Nanobody replacements against a Flavobacterium N-acetyltransferase

The starting design is a nanobody that sits against a mostly helical patch of its target, an N-acetyltransferase from Flavobacterium. Structures and outcomes here all come from a prediction model, so they are plausible guesses rather than measurements.

Target sequence: MSTAKDTTFNVNEQQSRYELHVGEHTAIIDYIKKDDVLFMNHTEAPQALRGTGAAKKLVENALQHAANRGYKVVPNCSYVAKYITEHPEWQAVLADKTAM

Starting nanobody, numbered sequentially along the chain: QVQLQESGGGLVQPGGSLRLSCAASGDISSGNPLGWYRQSPGKQRELVATIIGGRNPYHVYSVKGRFTISRENAKNAWYLQMNSLKPEDTGVYYCHAARLGRPSSWGQGTQVTVSS

Co-folded model of the target and the binder:
């Protein structure tokens, strides 16, 4: 696969979002953090990144980061929720249903 | 590439117990899901239990309270303690390690048979 453009994953704590930069384009997951729980409320990717696997890579890196920090996730956006449904190995990162 | 090796399967009577072990040939990142899946005859492989970050276990409803997944970082290994076994638990059990940006690693499978 030719990927002439750099791909960079960034955790933007000041704006409470995860970012994946692919060349001039950026995909994001917006969250609200309460204690150790991340409410992932919105996922957005420009149409130029559609079908490239960028959103999948963004979600995977975001979930790995949350897990490494000991955070739990509430997947309020449909993309993250669907990803976890399709990749049930990530079920352990979900917040307890009593915290939701 | 990380290779996974299961052990601990076998034949057991209903109500019995087994402990499955998975040993990995290399280091597994603490942020990646590790797990156990099973496949019964004629069915698709299904999740049984998964663990992330060493202390965040998840068990599917059908095994909750009977099975316990655990991880031992020092041995690069994880386990499935299976208690109160039922005939419907019969199947081939596979250990699984998710790999970020790479295909998952799977073991070869170990047979568990629960029969009178």
């Amino acid at each position: 696969m030719s990927t002439a453009k750099d791909t960079t994953f960034n955790v933007n704590e000041q704006q409470s979002r995860y970012e994946l930069h692919v060349g001039e384009h950026t995909a994001i997951i917006d969250y609200i953090k309460k204690d150790d729980v991340l409410f992932m409320n919105h996922t957005e990717a420009p149409q130029a990144l559609r079908g490239t696997g960028a959103a999948k890579k963004l979600v995977e890196n975001a979930l790995q980061h949350a897990a490494n920090r000991g955070y739990k996730v509430v997947p309020n956006c449909s993309y993250v929720a669907k990803y976890i449904t399709e990749h049930p190995e990530w079920q352990a990162v979900l917040a307890d249903k009593t915290a939701m | 590439q990380v290779q996974l090796q299961e052990s601990g399967g076998g034949l057991v009577q209903p109500g019995g117990s087994l402990r499955l072990s998975c040993a990995a040939s290399g280091d597994i990142s603490s942020g990646n899901p590790l797990g156990w899946y099973r496949q019964s005859p004629g069915k698709q492989r299904e999740l049984v239990a998964t663990i992330i970050g060493g202390r965040n276990p998840y068990h599917v409803y059908s095994v909750k309270g009977r099975f316990t997944i655990s991880r031992e970082n020092a041995k690069n290994a994880w386990y499935l303690q299976m208690n109160s076994l039922k005939p419907e638990d019969t199947g081939v059990y596979y250990c699984h390690a998710a790999r970020l940006g790479r295909p998952s690693s799977w073991g070869q499978g170990t047979q568990v048979t629960v029969s009178s």

The binder's CDR1 loop reaches target Gln64, Asn68, Glu89 and Trp90. CDR2 covers target residues 89 to 93 and Lys72, while CDR3 meets Glu60, Asn61, Gln64 and Glu89. From the framework, Tyr37 hydrogen-bonds to target Glu89 and Leu47 rests on target Pro88. Replacements are always in the binder, and each variant is compared with the working design, the best so far.

What follows from Asn56 to Ser and Pro57 to Ala in CDR2? Asn56 hydrogen-bonds to target Lys72, and Pro57 grazes target Ala92.

Prediction: The pair is predicted to be harmless but brings no gain, so it is set aside. Ser56 trades the hydrogen bond for contact with Ala92. Binder Ile52 gains target Ala67 and Tyr37 loses its bond, changes that may cancel out.

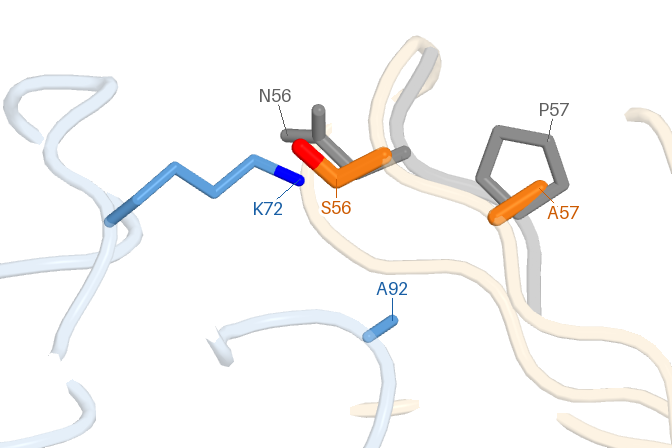
Asn56 to Ser and Pro57 to Ala near target Lys72 and Ala92, with old side chains gray, new ones orange and target residues blue. These views use one predicted model apiece and draw its polar contacts as dashes; only those that persist from model to model count as bonds in the text.

How do Ser30 to Thr in CDR1 and Ala98 to Arg in CDR3 fare? Ser30 hydrogen-bonds to target Asn68, while Ala98 only brushes target Glu89.

Prediction: This variant is expected to be a stronger binder and becomes the working design. Arg98 forms salt bridges with target Glu60 and Glu89, and binder Gly31 gains a backbone bond to Gln64, though Thr30 loses its bond. A positive charge between two acids is the likely benefit, but neither replacement is tested alone.

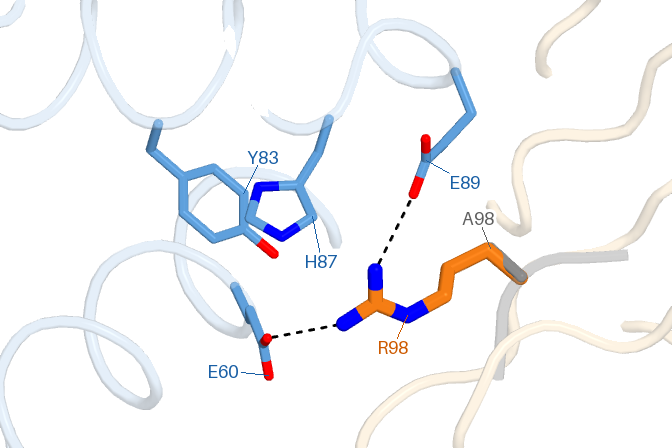
Ala98 to Arg among target Glu60, Tyr83, His87 and Glu89.

What about Pro33 to Ser with Tyr58 to Ala? In CDR1, Pro33 lies against target Glu89 and Trp90; in CDR2, Tyr58 covers target Gln91 and Ala92.

Prediction: The variant scores far below the working design, and the model cannot place it reliably. Losing two rings probably removes too much contact surface.

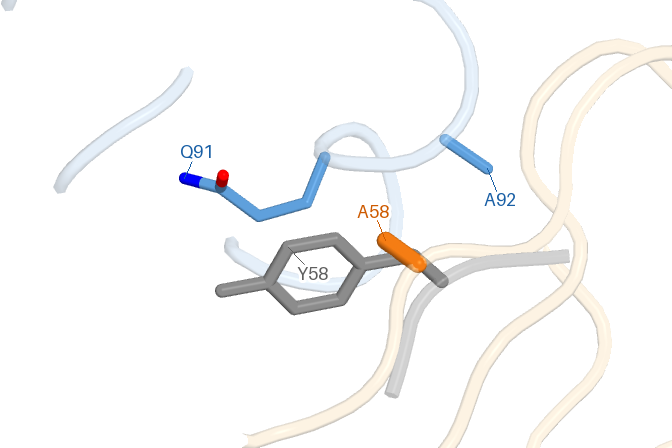
Tyr58 to Ala by target Gln91 and Ala92, overlaid on the earlier pose.

Suppose Arg55 goes to Gly and Asn56 to Ser? Arg55, in CDR2, has no lasting target contact, and Asn56 bonds to target Lys72.

Prediction: Predicted binding is about unchanged, and the working design stays. Both new residues only skim Lys72, suggesting that its hydrogen bond is dispensable.

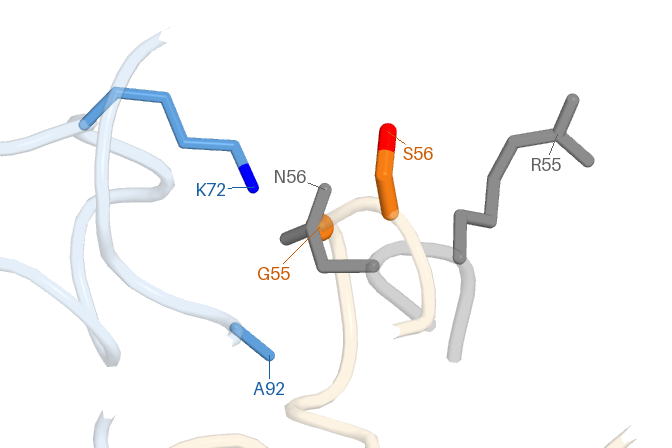
Arg55 to Gly and Asn56 to Ser near target Lys72 and Ala92.

What do Ile52 to Met and Tyr58 to Phe do? Ile52, in CDR2, nestles against target Trp90, Ala92 and Val93, and Tyr58 against Gln91 and Ala92.

Prediction: The predicted effect is negative. Both keep their partners, while binder Thr30 gains a bond to Asn68 and Asn32 loses one to Gln64. These contacts do not clearly explain the drop.

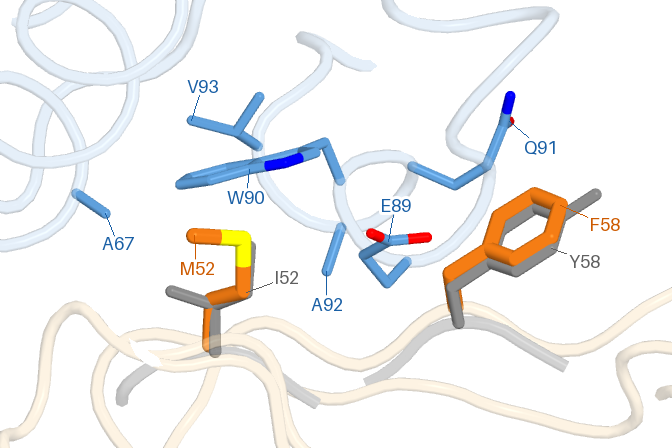
Ile52 to Met and Tyr58 to Phe beside target Trp90, Gln91, Ala92 and Val93.

How about Asn32 to Tyr in CDR1 and Gly101 to Asp in CDR3? Asn32 hydrogen-bonds to target Gln64, and Gly101 lies at the edge of target Glu60.

Prediction: The result is a poorer predicted binder. Tyr32 leans on Gln64 and Trp90 without the bond, and binder Leu100 loses Asn61 and Gln64. Asp101 forms a salt bridge with target Lys57, but probably pays for bringing its negative charge near Glu60.

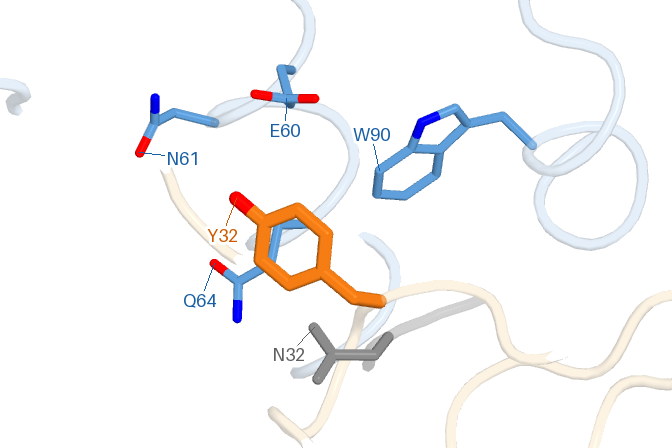
Asn32 to Tyr among target Glu60, Asn61, Gln64 and Trp90.

What happens with Gly31 to Arg and Asn56 to Arg? The backbone of Gly31, in CDR1, bonds to target Gln64 and Asn68, and Asn56 bonds to target Lys72.

Prediction: A weaker binder is expected. Arg56 bonds instead to the backbone of target Tyr71 and Val93. Arg31 loses the Asn68 bond and binder Asn32 its Gln64 bond, so a side chain at 31 may unsettle the loop.

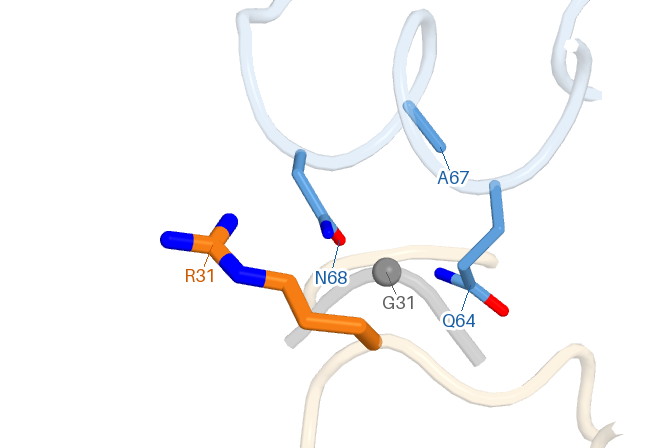
Gly31 to Arg beside target Gln64, Ala67 and Asn68.

And if the same positions, with the same starting bonds, change from Gly31 to Ser and Asn56 to Phe?

Prediction: This scores below the working design. Phe56 spreads over target Gly70, Tyr71, Lys72 and Ala92. Ser31 bonds to Gln64, but glycine's backbone bonds are gone, which may outweigh the added surface.

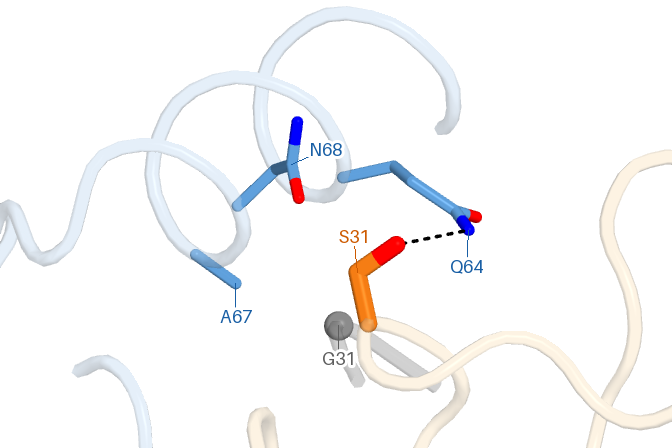
Gly31 to Ser beside target Gln64, Ala67 and Asn68.

What comes of Ile52 to Trp and Asn56 to Tyr? Ile52 touches target Trp90, Ala92 and Val93, while Asn56 holds target Lys72.

Prediction: The pair is predicted to be very harmful, with no dependable bound arrangement. Tryptophan may be too bulky for isoleucine's place, though tyrosine could contribute.

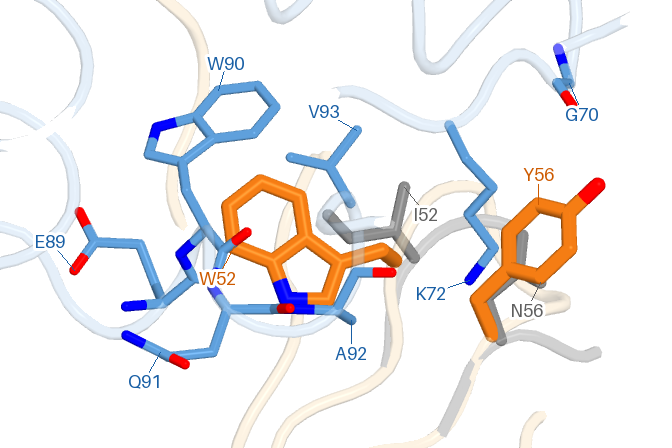
Ile52 to Trp and Asn56 to Tyr near target Lys72, Trp90, Ala92 and Val93, overlaid on the earlier pose.

How does CDR3 respond to Arg98 to Asn and Leu100 to Phe? Arg98 bridges target Glu60 and Glu89, and Leu100 lies along target Glu60, Asn61 and Gln64.

Prediction: The variant is expected to be a much weaker binder, and its position is uncertain. Neutral asparagine cannot form salt bridges, and phenylalanine may fit poorly against the helix.

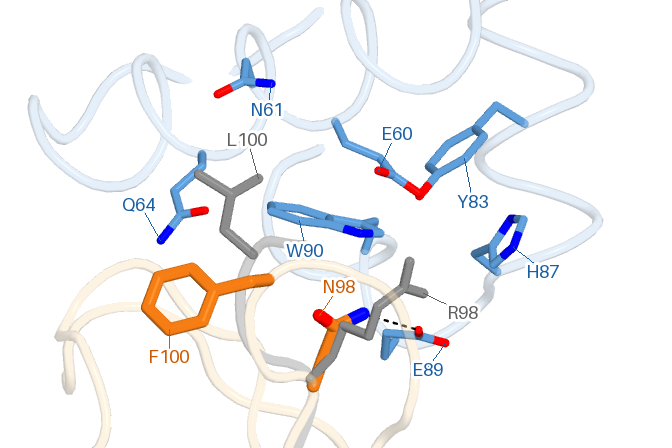
Arg98 to Asn and Leu100 to Phe near target Glu60, Asn61, Gln64 and Glu89.

What of Gly31 to Phe with Ile52 to Trp? Gly31 bonds to target Gln64 and Asn68, and Ile52 meets target Trp90, Ala92 and Val93.

Prediction: The predicted effect is strongly negative, and no clear binding mode emerges. Large rings probably crowd one or both sites.

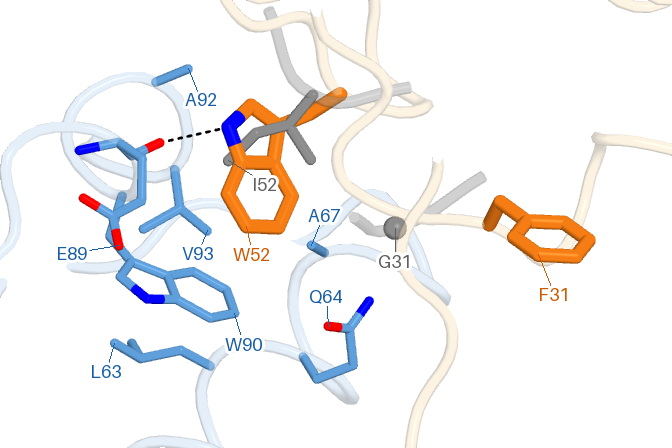
Gly31 to Phe and Ile52 to Trp near target Gln64, Ala67, Trp90 and Val93.

Where do Tyr58 to Glu and, in CDR3, Ser104 to Met lead? Tyr58 covers target Gln91 and Ala92, and Ser104 just reaches target Glu89.

Prediction: They give a much poorer predicted binder. Glu58 forms a salt bridge with target Lys97 and Met104 presses against Glu89. However, the Gln91 contact, Arg98's bridge to target Glu60 and Gly31's bond to target Gln64 disappear, apparently a greater loss.

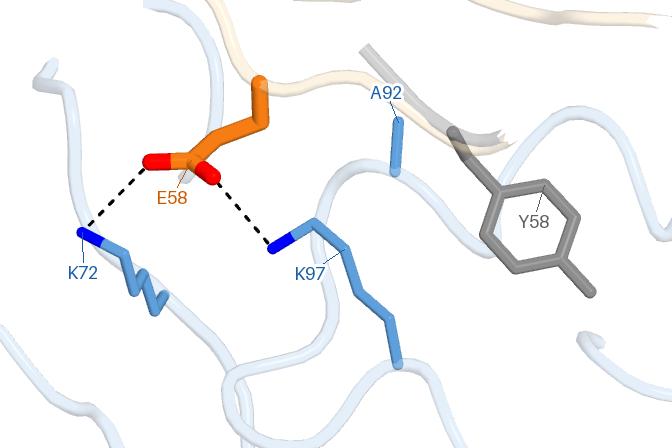
Tyr58 to Glu near target Lys72, Ala92 and Lys97, with the old binder overlaid on the new pose.

What if Ile52 goes to Phe and Ser104 to Thr? Ile52 sits against target Trp90, Ala92 and Val93, while Ser104 grazes target Glu89.

Prediction: This scores far below the working design and finds no settled placement. Threonine is a modest change, so the ring at 52 is the likelier cause.

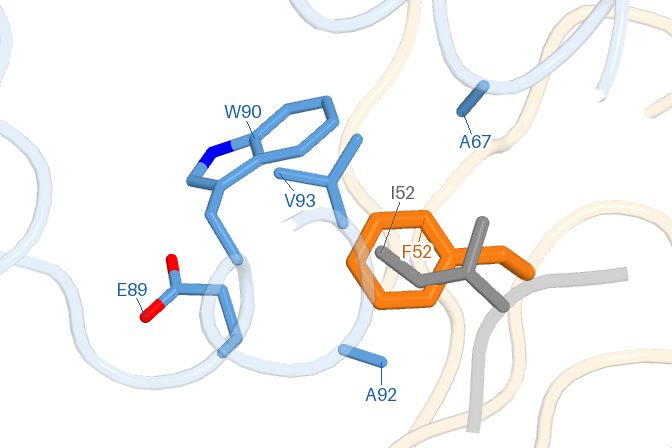
Ile52 to Phe among target Ala67, Trp90, Ala92 and Val93.

How do Pro33 to Leu and Tyr58 to Asn perform? Pro33 contacts target Glu89 and Trp90, and Tyr58 contacts Gln91 and Ala92.

Prediction: A far weaker binder is expected, with no trustworthy modelled complex. Leucine lacks proline's rigidity and asparagine lacks tyrosine's broad face; either could matter.

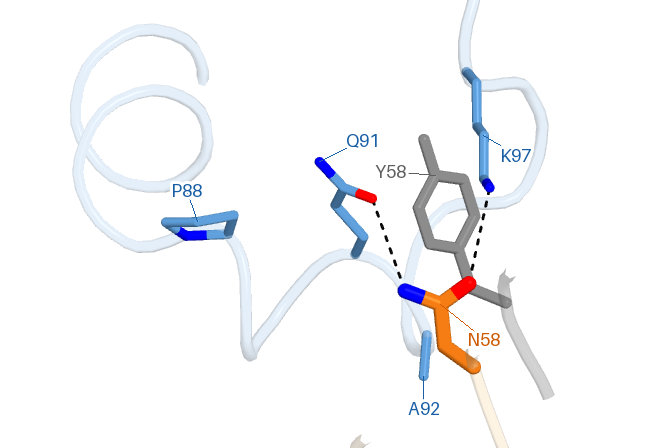
Tyr58 to Asn near target Pro88, Gln91, Ala92 and Lys97.

What is the effect of Asn32 to Ser and Arg98 to Ala? Asn32 bonds to target Gln64, and Arg98 pairs with target Glu60 and Glu89.

Prediction: Together they are predicted to be harmful. Ser32 hardly reaches Gln64 and Ala98 hardly reaches Glu89, so the lost hydrogen bond and salt bridges probably account for it.

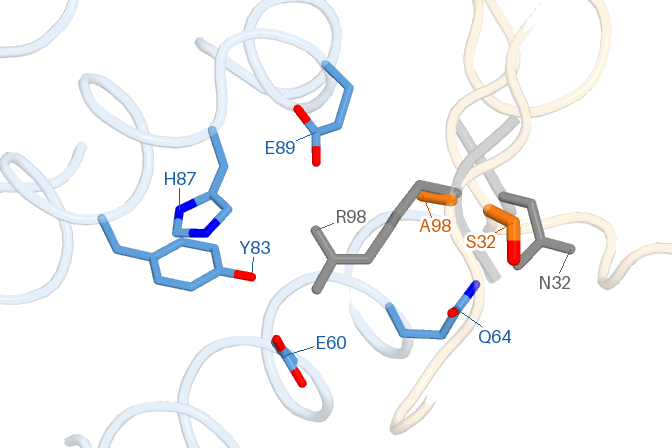
Asn32 to Ser and Arg98 to Ala near target Glu60, Gln64 and Glu89.

What results from Gly31 to Ser and Ile51 to Asn? Gly31 bonds to target Gln64 and Asn68, while Ile51, in CDR2, only skims target Ala92.

Prediction: The predicted effect is sharply negative. Ser31 bonds to both partners, but Asn51 makes no steady contact, and binder Asn32, Ile52 and Leu100 each lose one. Isoleucine may support the nanobody's own fold in a way polar asparagine cannot.

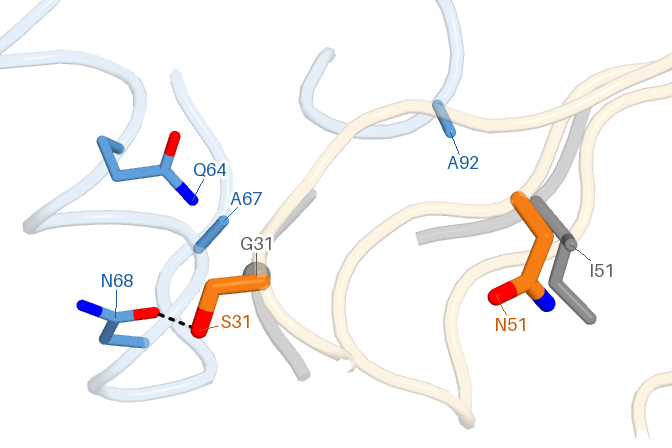
Gly31 to Ser and Ile51 to Asn near target Gln64, Asn68 and Ala92.

What about Pro33 to Val and Thr50 to Asn? Pro33 touches target Glu89 and Trp90, and Thr50, in CDR2, rests on Glu89 and bonds to its backbone.

Prediction: The variant is a far poorer predicted binder. It docks differently, with Val33 on target Ala92 and Asn50 bonding to Gln64 and Asn68. The original pair probably helps hold the nanobody over Glu89.

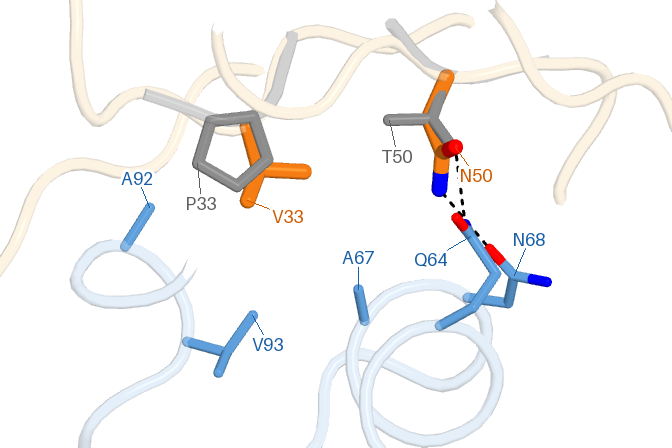
Pro33 to Val and Thr50 to Asn near target Gln64, Asn68 and Ala92, with the old binder overlaid on the new pose.

How do Ile52 to Val and Asn56 to Ser compare? Ile52 touches target Trp90, Ala92 and Val93, and Asn56 bonds to target Lys72.

Prediction: The variant scores level with the working design, which stays. Val52 swaps Trp90 for Ala67, and binder Arg55 gains a bond to target Gly70, while CDR1 loses two to Gln64. A small branched side chain seems tolerated at 52.

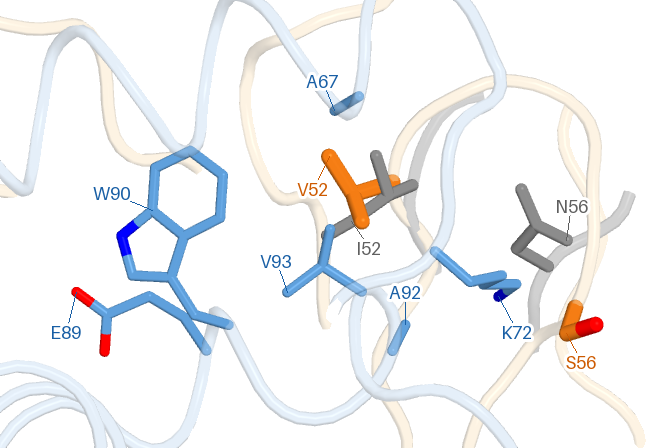
Ile52 to Val and Asn56 to Ser near target Ala67, Lys72, Ala92 and Val93.

What do Asn56 to Ser and Pro57 to Ala do with Thr30 and Arg98 present? Asn56 bonds to target Lys72, and Pro57 now has no steady contact.

Prediction: The pair is predicted to be helpful and is carried forward. Ser56 keeps the Lys72 bond while adding contact with target Ala92, which Ala57 grazes. Making both contacts may explain the gain, since this pair was neutral in the starting design.

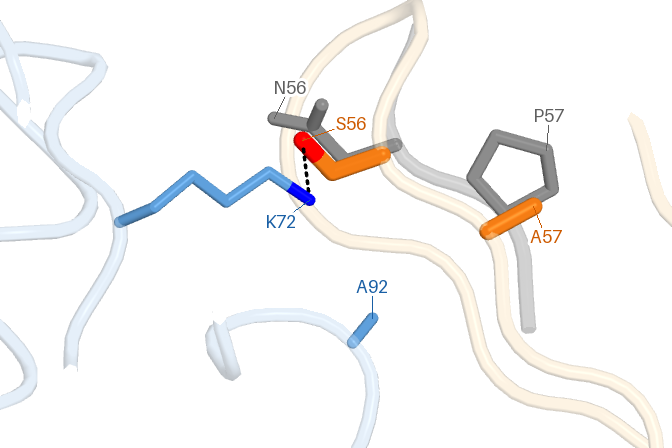
Asn56 to Ser and Pro57 to Ala beside target Lys72 and Ala92.

The best design overall carries Ser30 to Thr, Asn56 to Ser, Pro57 to Ala and Ala98 to Arg. It is expected to be a much stronger binder than the start, though its modelled interface is only moderately certain.

Final sequence: QVQLQESGGGLVQPGGSLRLSCAASGDISTGNPLGWYRQSPGKQRELVATIIGGRSAYHVYSVKGRFTISRENAKNAWYLQMNSLKPEDTGVYYCHARRLGRPSSWGQGTQVTVSS

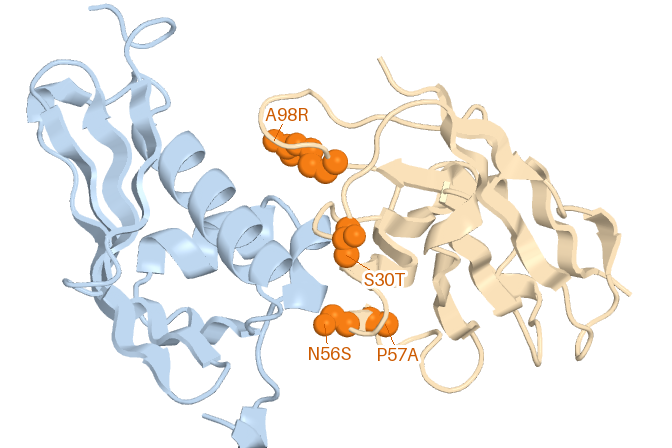
The whole final complex, with the target pale blue, the binder pale orange and changed side chains as orange spheres.

Because replacements came in pairs, lessons about single positions are inferences. The predictions favor arginine at binder position 98, between target Glu60 and Glu89, with Leu100 alongside. Over target residues 89 to 93, they favor Pro33, Thr50, Tyr58 and a compact, branched hydrophobic residue at 52. Gly31 and Asn32 suit hydrogen bonding to target Gln64, and a small serine at 56, beside Ala57, suits target Lys72 and Ala92. They disfavor aromatic rings at 52, side chains at 31, a polar residue at 51 and negative charge near target Glu60.